The target is a DUF6884 domain-containing protein from Flavobacteriales.

Target sequence: MLAYCTYCSAKKTHSEELLPAIDLYKSERITAVFNLAKTECRRFLILSGKLGVIEPYQKIDYYDHLLKPSEVDGHAELVASQLKEKKISQLVFFMNSITHDKNIKPYADCIIKAAAKSQISIEFRDAPFSD

Starting nanobody binder, numbered sequentially like the target: QVQLVESGGGLVQAGGSLRLSCAASGSTFNILRMGWYRQAPGKQRELVAVIANRGLTAYADSVEGRSTISSDNAKNTVYLQLSSLKPEDTAVYYCNAIMRPTGGWDQNNKYWGQGTQVTVSS

Structure prediction before any mutation:
């Protein structure tokens, strides 16, 4: 199955209750990729720095964690396992330029490593909006 | 479709170095990612290293710090430099390419070379 995917956002909705991931993250990029996936009848996943890949309507708690370079290898193992469980064979990963935001690099490193370990096809595309 | 030809394998002393090459021909503008996997006798094929567009790379833990994957886009060629070789690196090394999907899920978009043997003696 093909999924469209993008990374989480630092800006989040504060709530004492669990929120669907798509409502937690405050990002035009995430919303635009989600809408594109719906238009093209593709599954959509969000790469969380804490939770791995998550579904848009998956209810999650508020968290404040930026994926660090030292965490990439362990996080990639988690993501590889999750992609296998979800029966994902192909990914399109939408991202902004690492040159303009170096905090993206661990997420890109994570997703390419996870895809390579699981022999999942991956394509990288420019995201429609910046954060 | 794409054809992949590996070269550079052989017999090497432990602690030595090797450079593997994989030349791609055919419809190469559709290549999304190239890389190297290896298979030792009795083991499953495992990741060694991959390189994708935008210079993104990934390495297996077992070769991180002693391997470098690079590309020469003018030659449609990907290189894997392995150093500090160990007997455990003995395997058949396979080049892999992932092509942009042009149709449905069931289209073959993964291409493999014939493999090149690397043997590391103590």
């Amino acid at each position: 199955m093909l999924a469209y995917c993008t990374y989480c956002s630092a800006k989040k909705t504060h709530s004492e209750e669990l929120l669907p991931a798509i409502d937690l993250y405050k990002s035009e990029r995430i919303t635009a990729v989600f809408n594109l996936a719906k238009t093209e009848c593709r599954r959509f996943l969000i790469l969380s720095g804490k939770l791995g890949v998550i579904e848009p309507y998956q209810k999650i708690d508020y968290y404040d964690h930026l994926l660090k370079p030292s965490e990439v290898d362990g996080h990639a193992e988690l993501v590889a396992s999750q992609l296998k469980e979800k029966k994902i064979s192909q990914l399109v990963f939408f991202m902004n330029s690492i040159t303009h935001d170096k905090n993206i690099k661990p997420y890109a490193d994570c997703i390419i490593k996870a895809a390579a370990k699981s022999q999942i096809s991956i394509e990288f595309r420019d995201a429609p909006f910046s954060d | 479709q794409v054809q992949l030809v590996e070269s550079g394998g052989g017999l090497v002393q432990a602690g030595g170095s090797l450079r593997l090459s994989c030349a791609a021909s055919g419809s190469t503008f559709n290549i999304l990612r190239m890389g190297w996997y290896r298979q030792a006798p009795g083991k499953q094929r495992e990741l060694v290293a991959v390189i994708a567009n935008r210079g993104l790379t990934a390495y297996a833990d077992s070769v991180e710090g002693r391997s470098t994957i690079s590309s020469d886009n003018a030659k449609n060629t990907v290189y894997l430099q392995l150093s500090s070789l160990k007997p455990e690196d003995t395997a058949v090394y396979y080049c892999n390419a992932i092509m942009r999907p042009t149709g449905g899920w069931d289209q073959n978009n993964k291409y493999w070379g014939q493999g090149t043997q690397v043997t590391v003696s103590s």

All structures and outcomes here are computed rather than measured, with each effect drawn from a comparison of predicted interfaces.

Should the R54Q+K110G mutant bind worse than the starting design? The binder's Arg54, in CDR2, forms a salt bridge with target Asp126, and its Lys110, in CDR3, hydrogen-bonds to the backbone of target Gln119.

Yes, it is predicted to bind far worse, and no reliable complex emerges. Glutamine lacks the charge for a salt bridge and glycine has no side chain, so either mutation could be responsible.

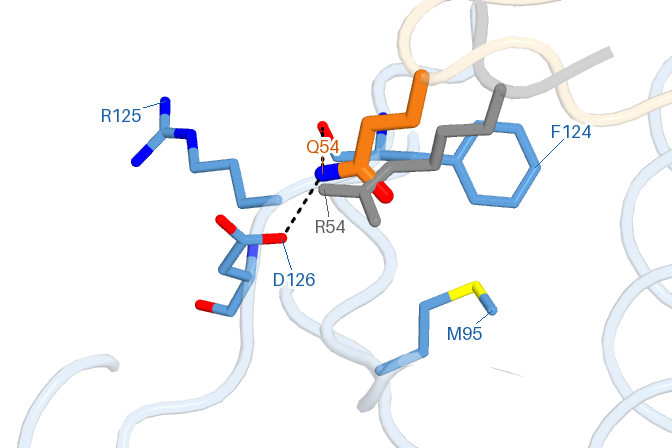
R54Q near target Phe124, Arg125 and Asp126, with the old side chain in gray, the new one in orange and target residues in blue. In every panel, a dashed line is a polar contact in that particular model; only those that persist from model to model count as bonds in the text.

Is it true that P101V+W105E would leave binding unaffected? Both sit in the binder's CDR3, where Pro101 grazes target Gln90 and Trp105 rests against target Leu2.

No, predicted binding drops. Val101 still only grazes Gln90, while Glu105 contacts target Met1 and hydrogen-bonds to the backbone of Met1 and Leu2. Other contacts come and go, and binder Asn109 loses its hydrogen bond to target Ser121. The new bonds may not repay the loss of tryptophan's broad surface or proline's rigidity.

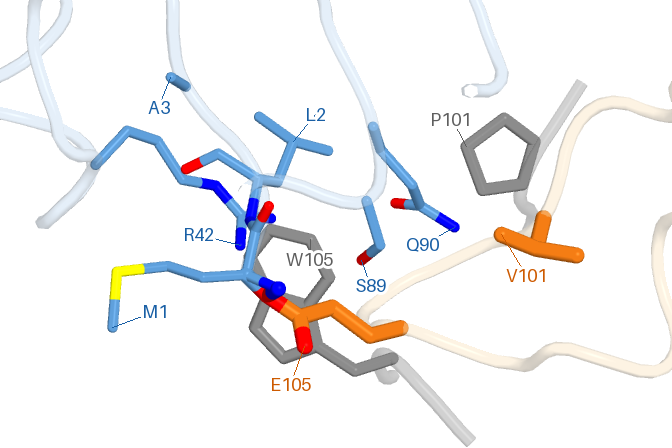
W105E and P101V beside target Met1, Leu2, Ser89 and Gln90.

If we make L56F, do we lose affinity? The binder's Leu56, in CDR2, lies against target Phe124.

Yes, predicted affinity falls steeply, and the model cannot place the binder with confidence. The side chain stays hydrophobic, so shape is the likely problem: a rigid ring may not fit where leucine does.

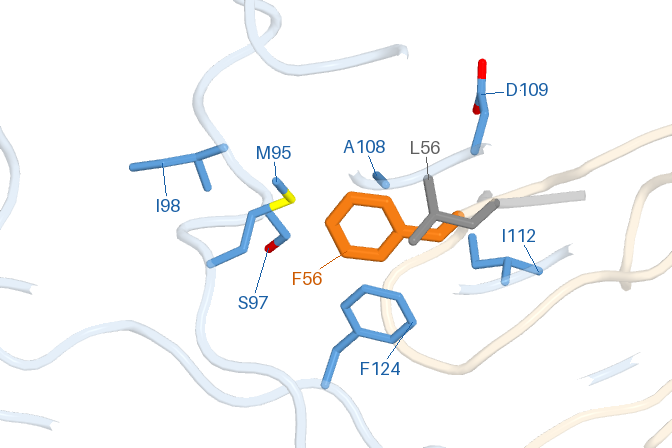
L56F among target Met95, Ile98, Ile112 and Phe124.

Does R33F+Y59M weaken binding? The binder's Arg33, in CDR1, only brushes target Ala115, Ala116 and Ile120, while its Tyr59, in CDR2, makes a backbone hydrogen bond to target Lys113.

No, it greatly strengthens predicted binding, and this mutant becomes the running best. Phe33 settles against target Ala116 and Ile122, and Met59 keeps the backbone bond. Binder Tyr37 and Asn53 gain hydrogen bonds to target Gln119 and the Phe124 backbone, respectively. Replacing a charge with a hydrophobic group beside a nonpolar patch is a plausible explanation, although the two mutations are not tested apart.

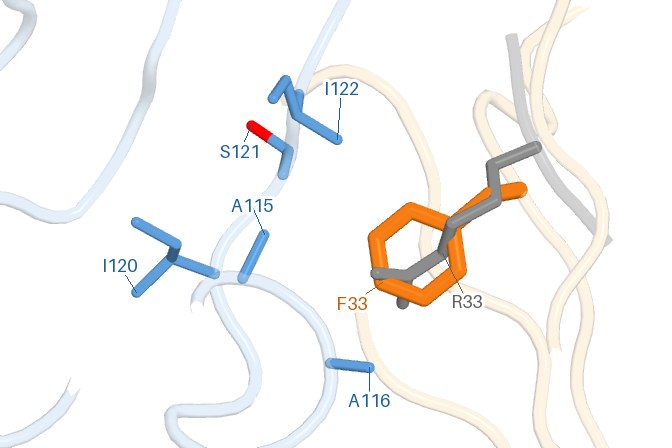
R33F beside target Ala115, Ala116, Ile120 and Ile122.

Should we worry that F33W+R100W might wreck binding? The binder's Phe33 covers target Ala116 and Ile122, and its Arg100, in CDR3, forms a salt bridge with target Glu123.

Yes, binding is predicted to worsen sharply, with no dependable binding arrangement. Tryptophan may be too large at position 33, and at position 100 it removes a charge pair. Either could account for the result.

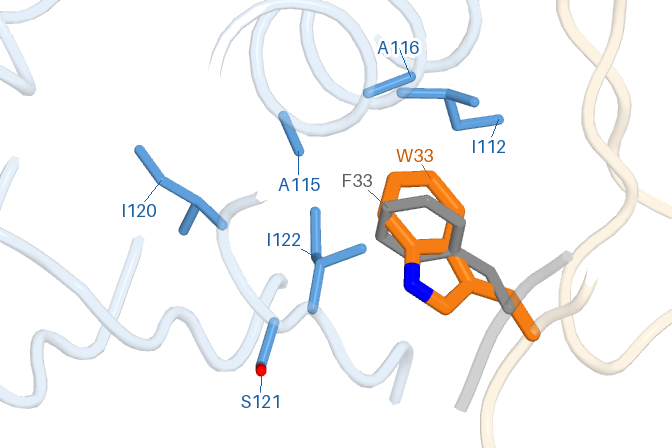
F33W near target Ile112, Ala115, Ala116 and Ile122.

Should the L32F mutant bind worse than the running best? The binder's Leu32, in CDR1, rests on target Ser121 and Glu123.

No, it should bind better, and it becomes the running best. Phe32 itself only skims target Ile122, but neighboring binder Phe33 now reaches target Ile112. The benefit may be indirect, through a better-seated loop, since the new ring's own contacts do not explain it.

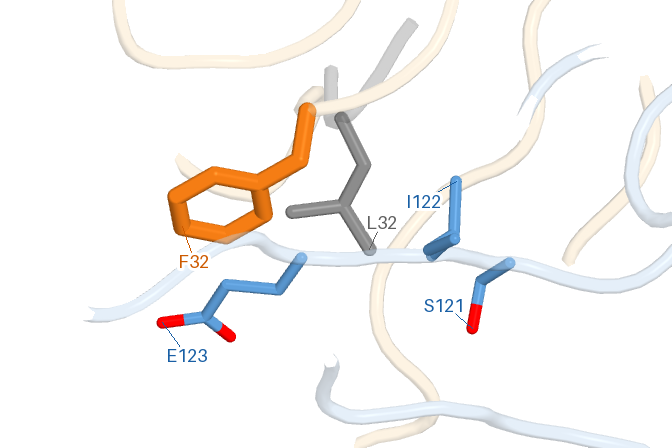
L32F beside target Ser121, Ile122 and Glu123.

Is it true that F33W+L56S would make no difference? The binder's Phe33 now spans target Ile112, Ala115, Ala116 and Ile122, and its Leu56 still meets target Phe124.

No, predicted binding drops a long way, and the binder finds no convincing position. Serine offers little nonpolar surface for Phe124, and tryptophan may again crowd the patch. Both Trp33 mutants fare badly, but each carries another mutation that could be the cause.

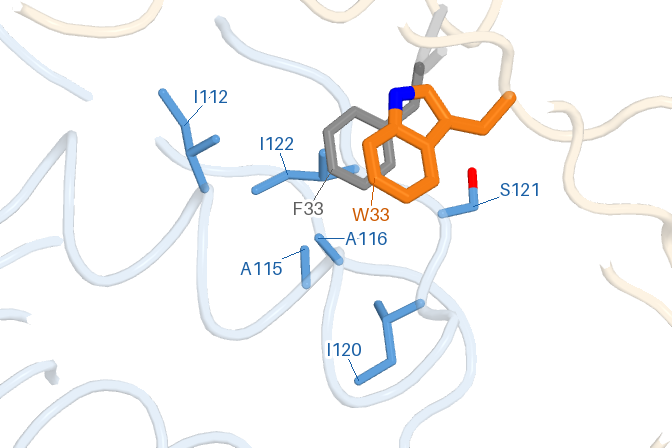
F33W with target Ile112, Ala115, Ala116, Ile120 and Ile122.

If we make I98G+K110E, do we lose affinity? In the binder's CDR3, Ile98 lies along target Gln119, Ile120 and Ser121, and Lys110 leans on Gln119.

Yes, modelled affinity falls. Gly98 and Glu110 make only glancing contact with the target, and the binder shifts, drawing its Phe33 away from target Ile112, Ala115 and Ala116 toward Ser121. Losing isoleucine's bulk may remove a support for the interface, though the charge reversal could also contribute.

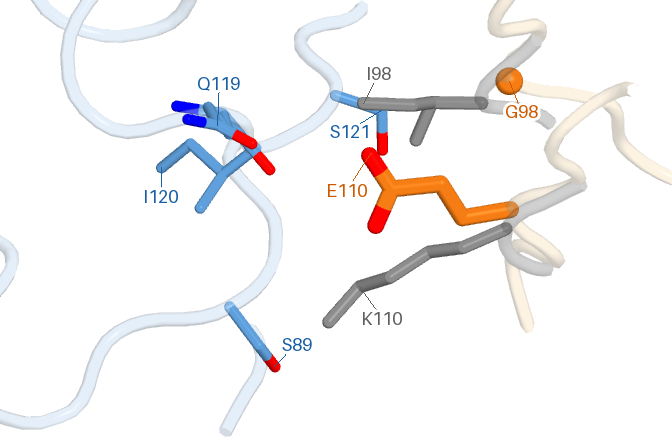
K110E and I98G near target Ser89, Gln119, Ile120 and Ser121, with the old binder laid onto the new pose.

Does N96Y weaken binding? The binder's Asn96, at the base of CDR3, hydrogen-bonds to target Gln119.

Yes, according to the prediction it does. Tyr96 hardly reaches Gln119, and the binder moves, losing the bond from its Tyr37 to Gln119 and the contact from its Phe33 to target Ala115. Asparagine's compact amide probably offers a bonding geometry that a long aromatic side chain cannot copy.

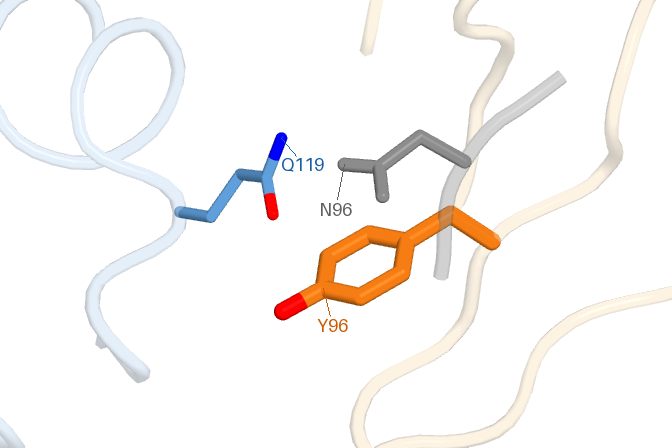
N96Y next to target Gln119.

Is there reason to fear that F33R might wreck binding? It returns the original arginine to the binder position facing target Ile112, Ala115, Ala116 and Ile122.

Yes, binding is predicted to be far worse, and no trustworthy complex forms. This single mutation shows that position 33 matters, probably because a charge suits the nonpolar patch poorly. The starting design does dock with Arg33, so the severity may depend on the changes since made at binder positions 32 and 59.

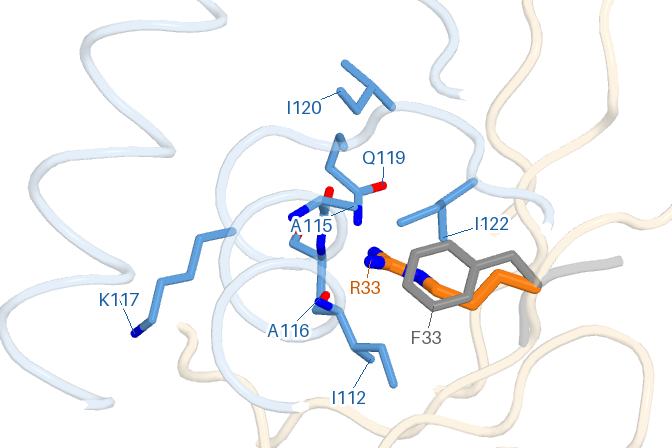
F33R near target Ile112, Ala115, Ala116 and Ile122, with the mutant laid onto the earlier design's pose.

Should the R54N+P101F mutant bind worse than the running best? The binder's Arg54 lies along target Phe124 and Arg125, hydrogen-bonds to the Phe124 backbone and pairs with Asp126. Its Pro101 rests on target Gln90.

Yes, it is expected to bind much worse. Phe101 keeps the Gln90 contact, but Asn54 retains only a contact with Phe124. Binder Asp61 also loses its salt bridge to target Lys113. Asparagine's short, neutral side chain is a likely cause, though the loss of proline may matter too.

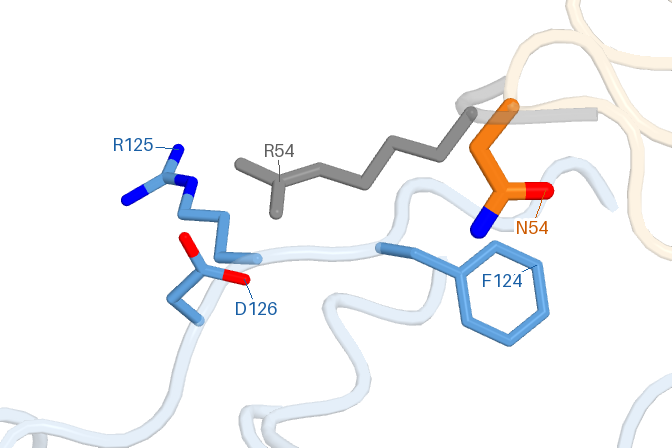
R54N beside target Phe124, Arg125 and Asp126.

Is it true that T57I+N96S would leave binding as it is? The binder's Thr57, in CDR2, lightly touches target Asp109 and Ile112, while its Asn96 bonds to target Gln119.

No, predicted binding drops heavily. Ile57 just grazes Ile112, and Ser96 makes no lasting target contact. Binder Tyr37 again loses its bond to Gln119, and binder Phe33 loses target Ile112 and Ala115. The resemblance to N96Y suggests that Asn96 helps organize this region, although Ile57 may share the blame.

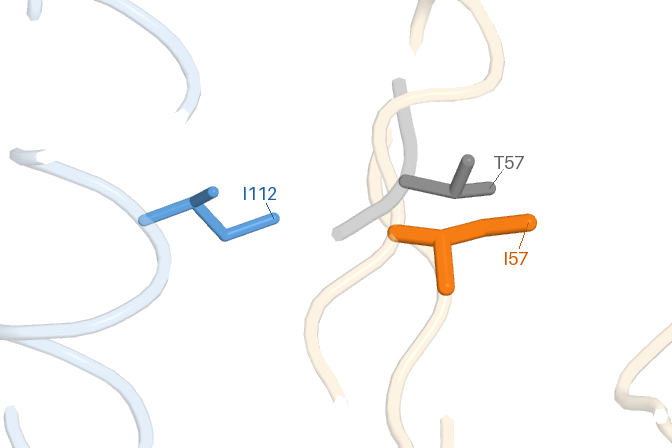
T57I beside target Ile112.

If we make F32T+F33L, do we lose affinity? In the binder's CDR1, Phe32 skims target Ile122, while Phe33 covers target Ile112, Ala115, Ala116 and Ile122.

No, we gain predicted affinity, and this mutant becomes the running best. Thr32 hydrogen-bonds to target Ser121 and the Ile122 backbone and rests against Glu123. Leu33 keeps Ala115, Ala116 and Ile122, though not Ile112. A small polar residue seems to suit the target strand while leucine preserves the hydrophobic contact, but the gain belongs to the pair.

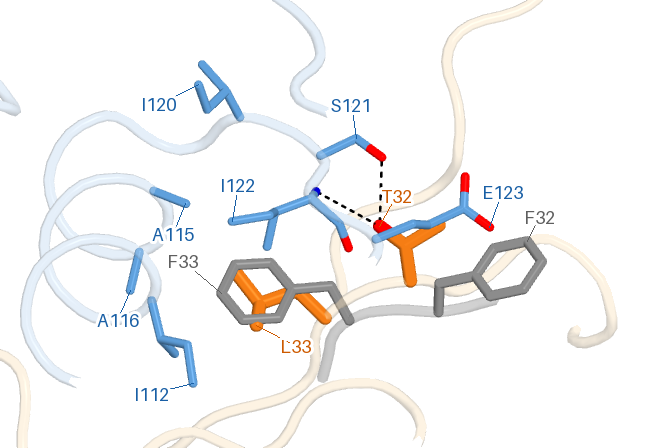
F33L and F32T with target Ala115, Ala116, Ser121, Ile122 and Glu123.

Does T57N weaken binding? The binder's Thr57 makes only faint contact with target Lys105, Asp109 and Ile112.

No, predicted binding looks essentially unaffected, and the running best keeps Thr57. Asn57 likewise just brushes Asp109 and Ile112. Exchanging small polar residues at the interface's edge probably changes little.

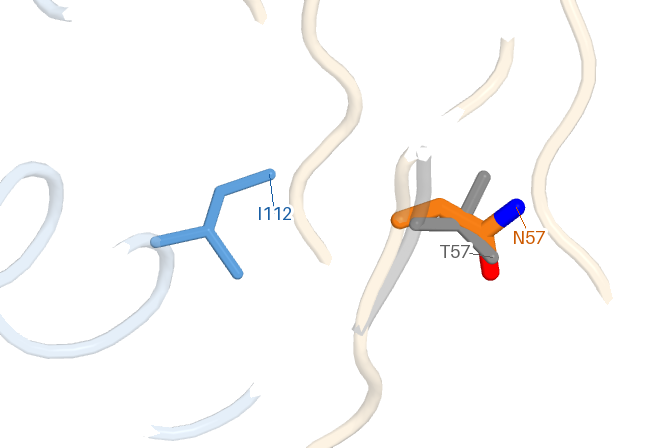
T57N beside target Ile112.

Should we worry that R54Y+R100S might wreck binding? The binder's Arg54 and Arg100 form salt bridges with target Asp126 and Glu123, respectively, and Arg54 also engages Phe124 and Arg125.

Yes, to a degree: binding is predicted to worsen. Tyr54 contacts only Phe124, and Ser100 merely grazes target Gln90 and Ser121. Both salt bridges disappear, which probably explains the decline, though their separate contributions are unknown.

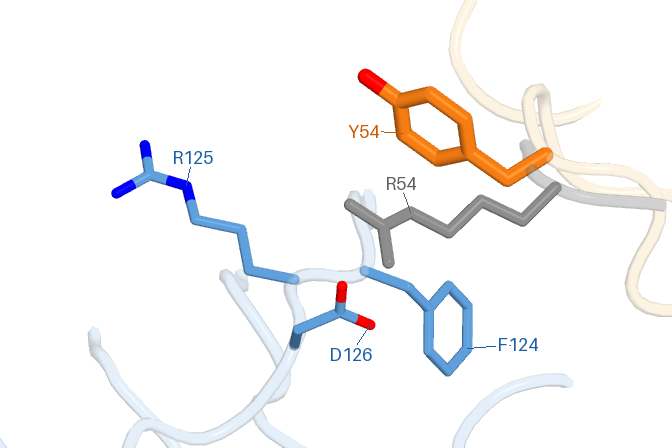
R54Y beside target Phe124, Arg125 and Asp126.

The best design overall carries L32T+R33L+Y59M relative to the start and is predicted to bind far better, with a confidently modelled interface.

Final binder sequence: QVQLVESGGGLVQAGGSLRLSCAASGSTFNITLMGWYRQAPGKQRELVAVIANRGLTAMADSVEGRSTISSDNAKNTVYLQLSSLKPEDTAVYYCNAIMRPTGGWDQNNKYWGQGTQVTVSS

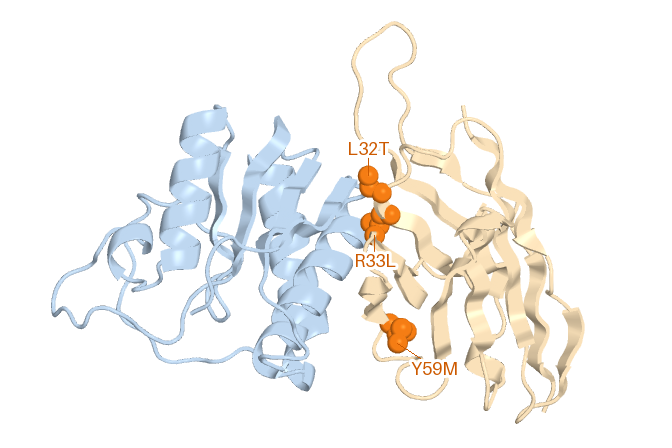
The final complex, with the target in pale blue, the binder in pale orange and the side chains that differ from the start as orange spheres.

The predictions favor a binder that covers the target's helix from Ile112 to Ala116 and follows its strand from Ser121 to Asp126. They prefer leucine or phenylalanine at binder position 33, against target Ala115, Ala116 and Ile122, and leucine at 56, against Phe124. At binder position 32, threonine alongside Leu33 does best and supplies hydrogen bonds to the strand. Position 59 bonds through its backbone, and position 57 tolerates a small polar swap.

The predictions also favor keeping binder Asn96 and Tyr37 bonded to target Gln119. Binder Ile98, and Arg54 and Arg100 opposite target Asp126 and Glu123, look worth retaining, though that evidence comes from paired mutations. The clearest things to avoid in the binder are arginine at 33 and bulky rings at 56 or 96, with tryptophan at 33 also suspect.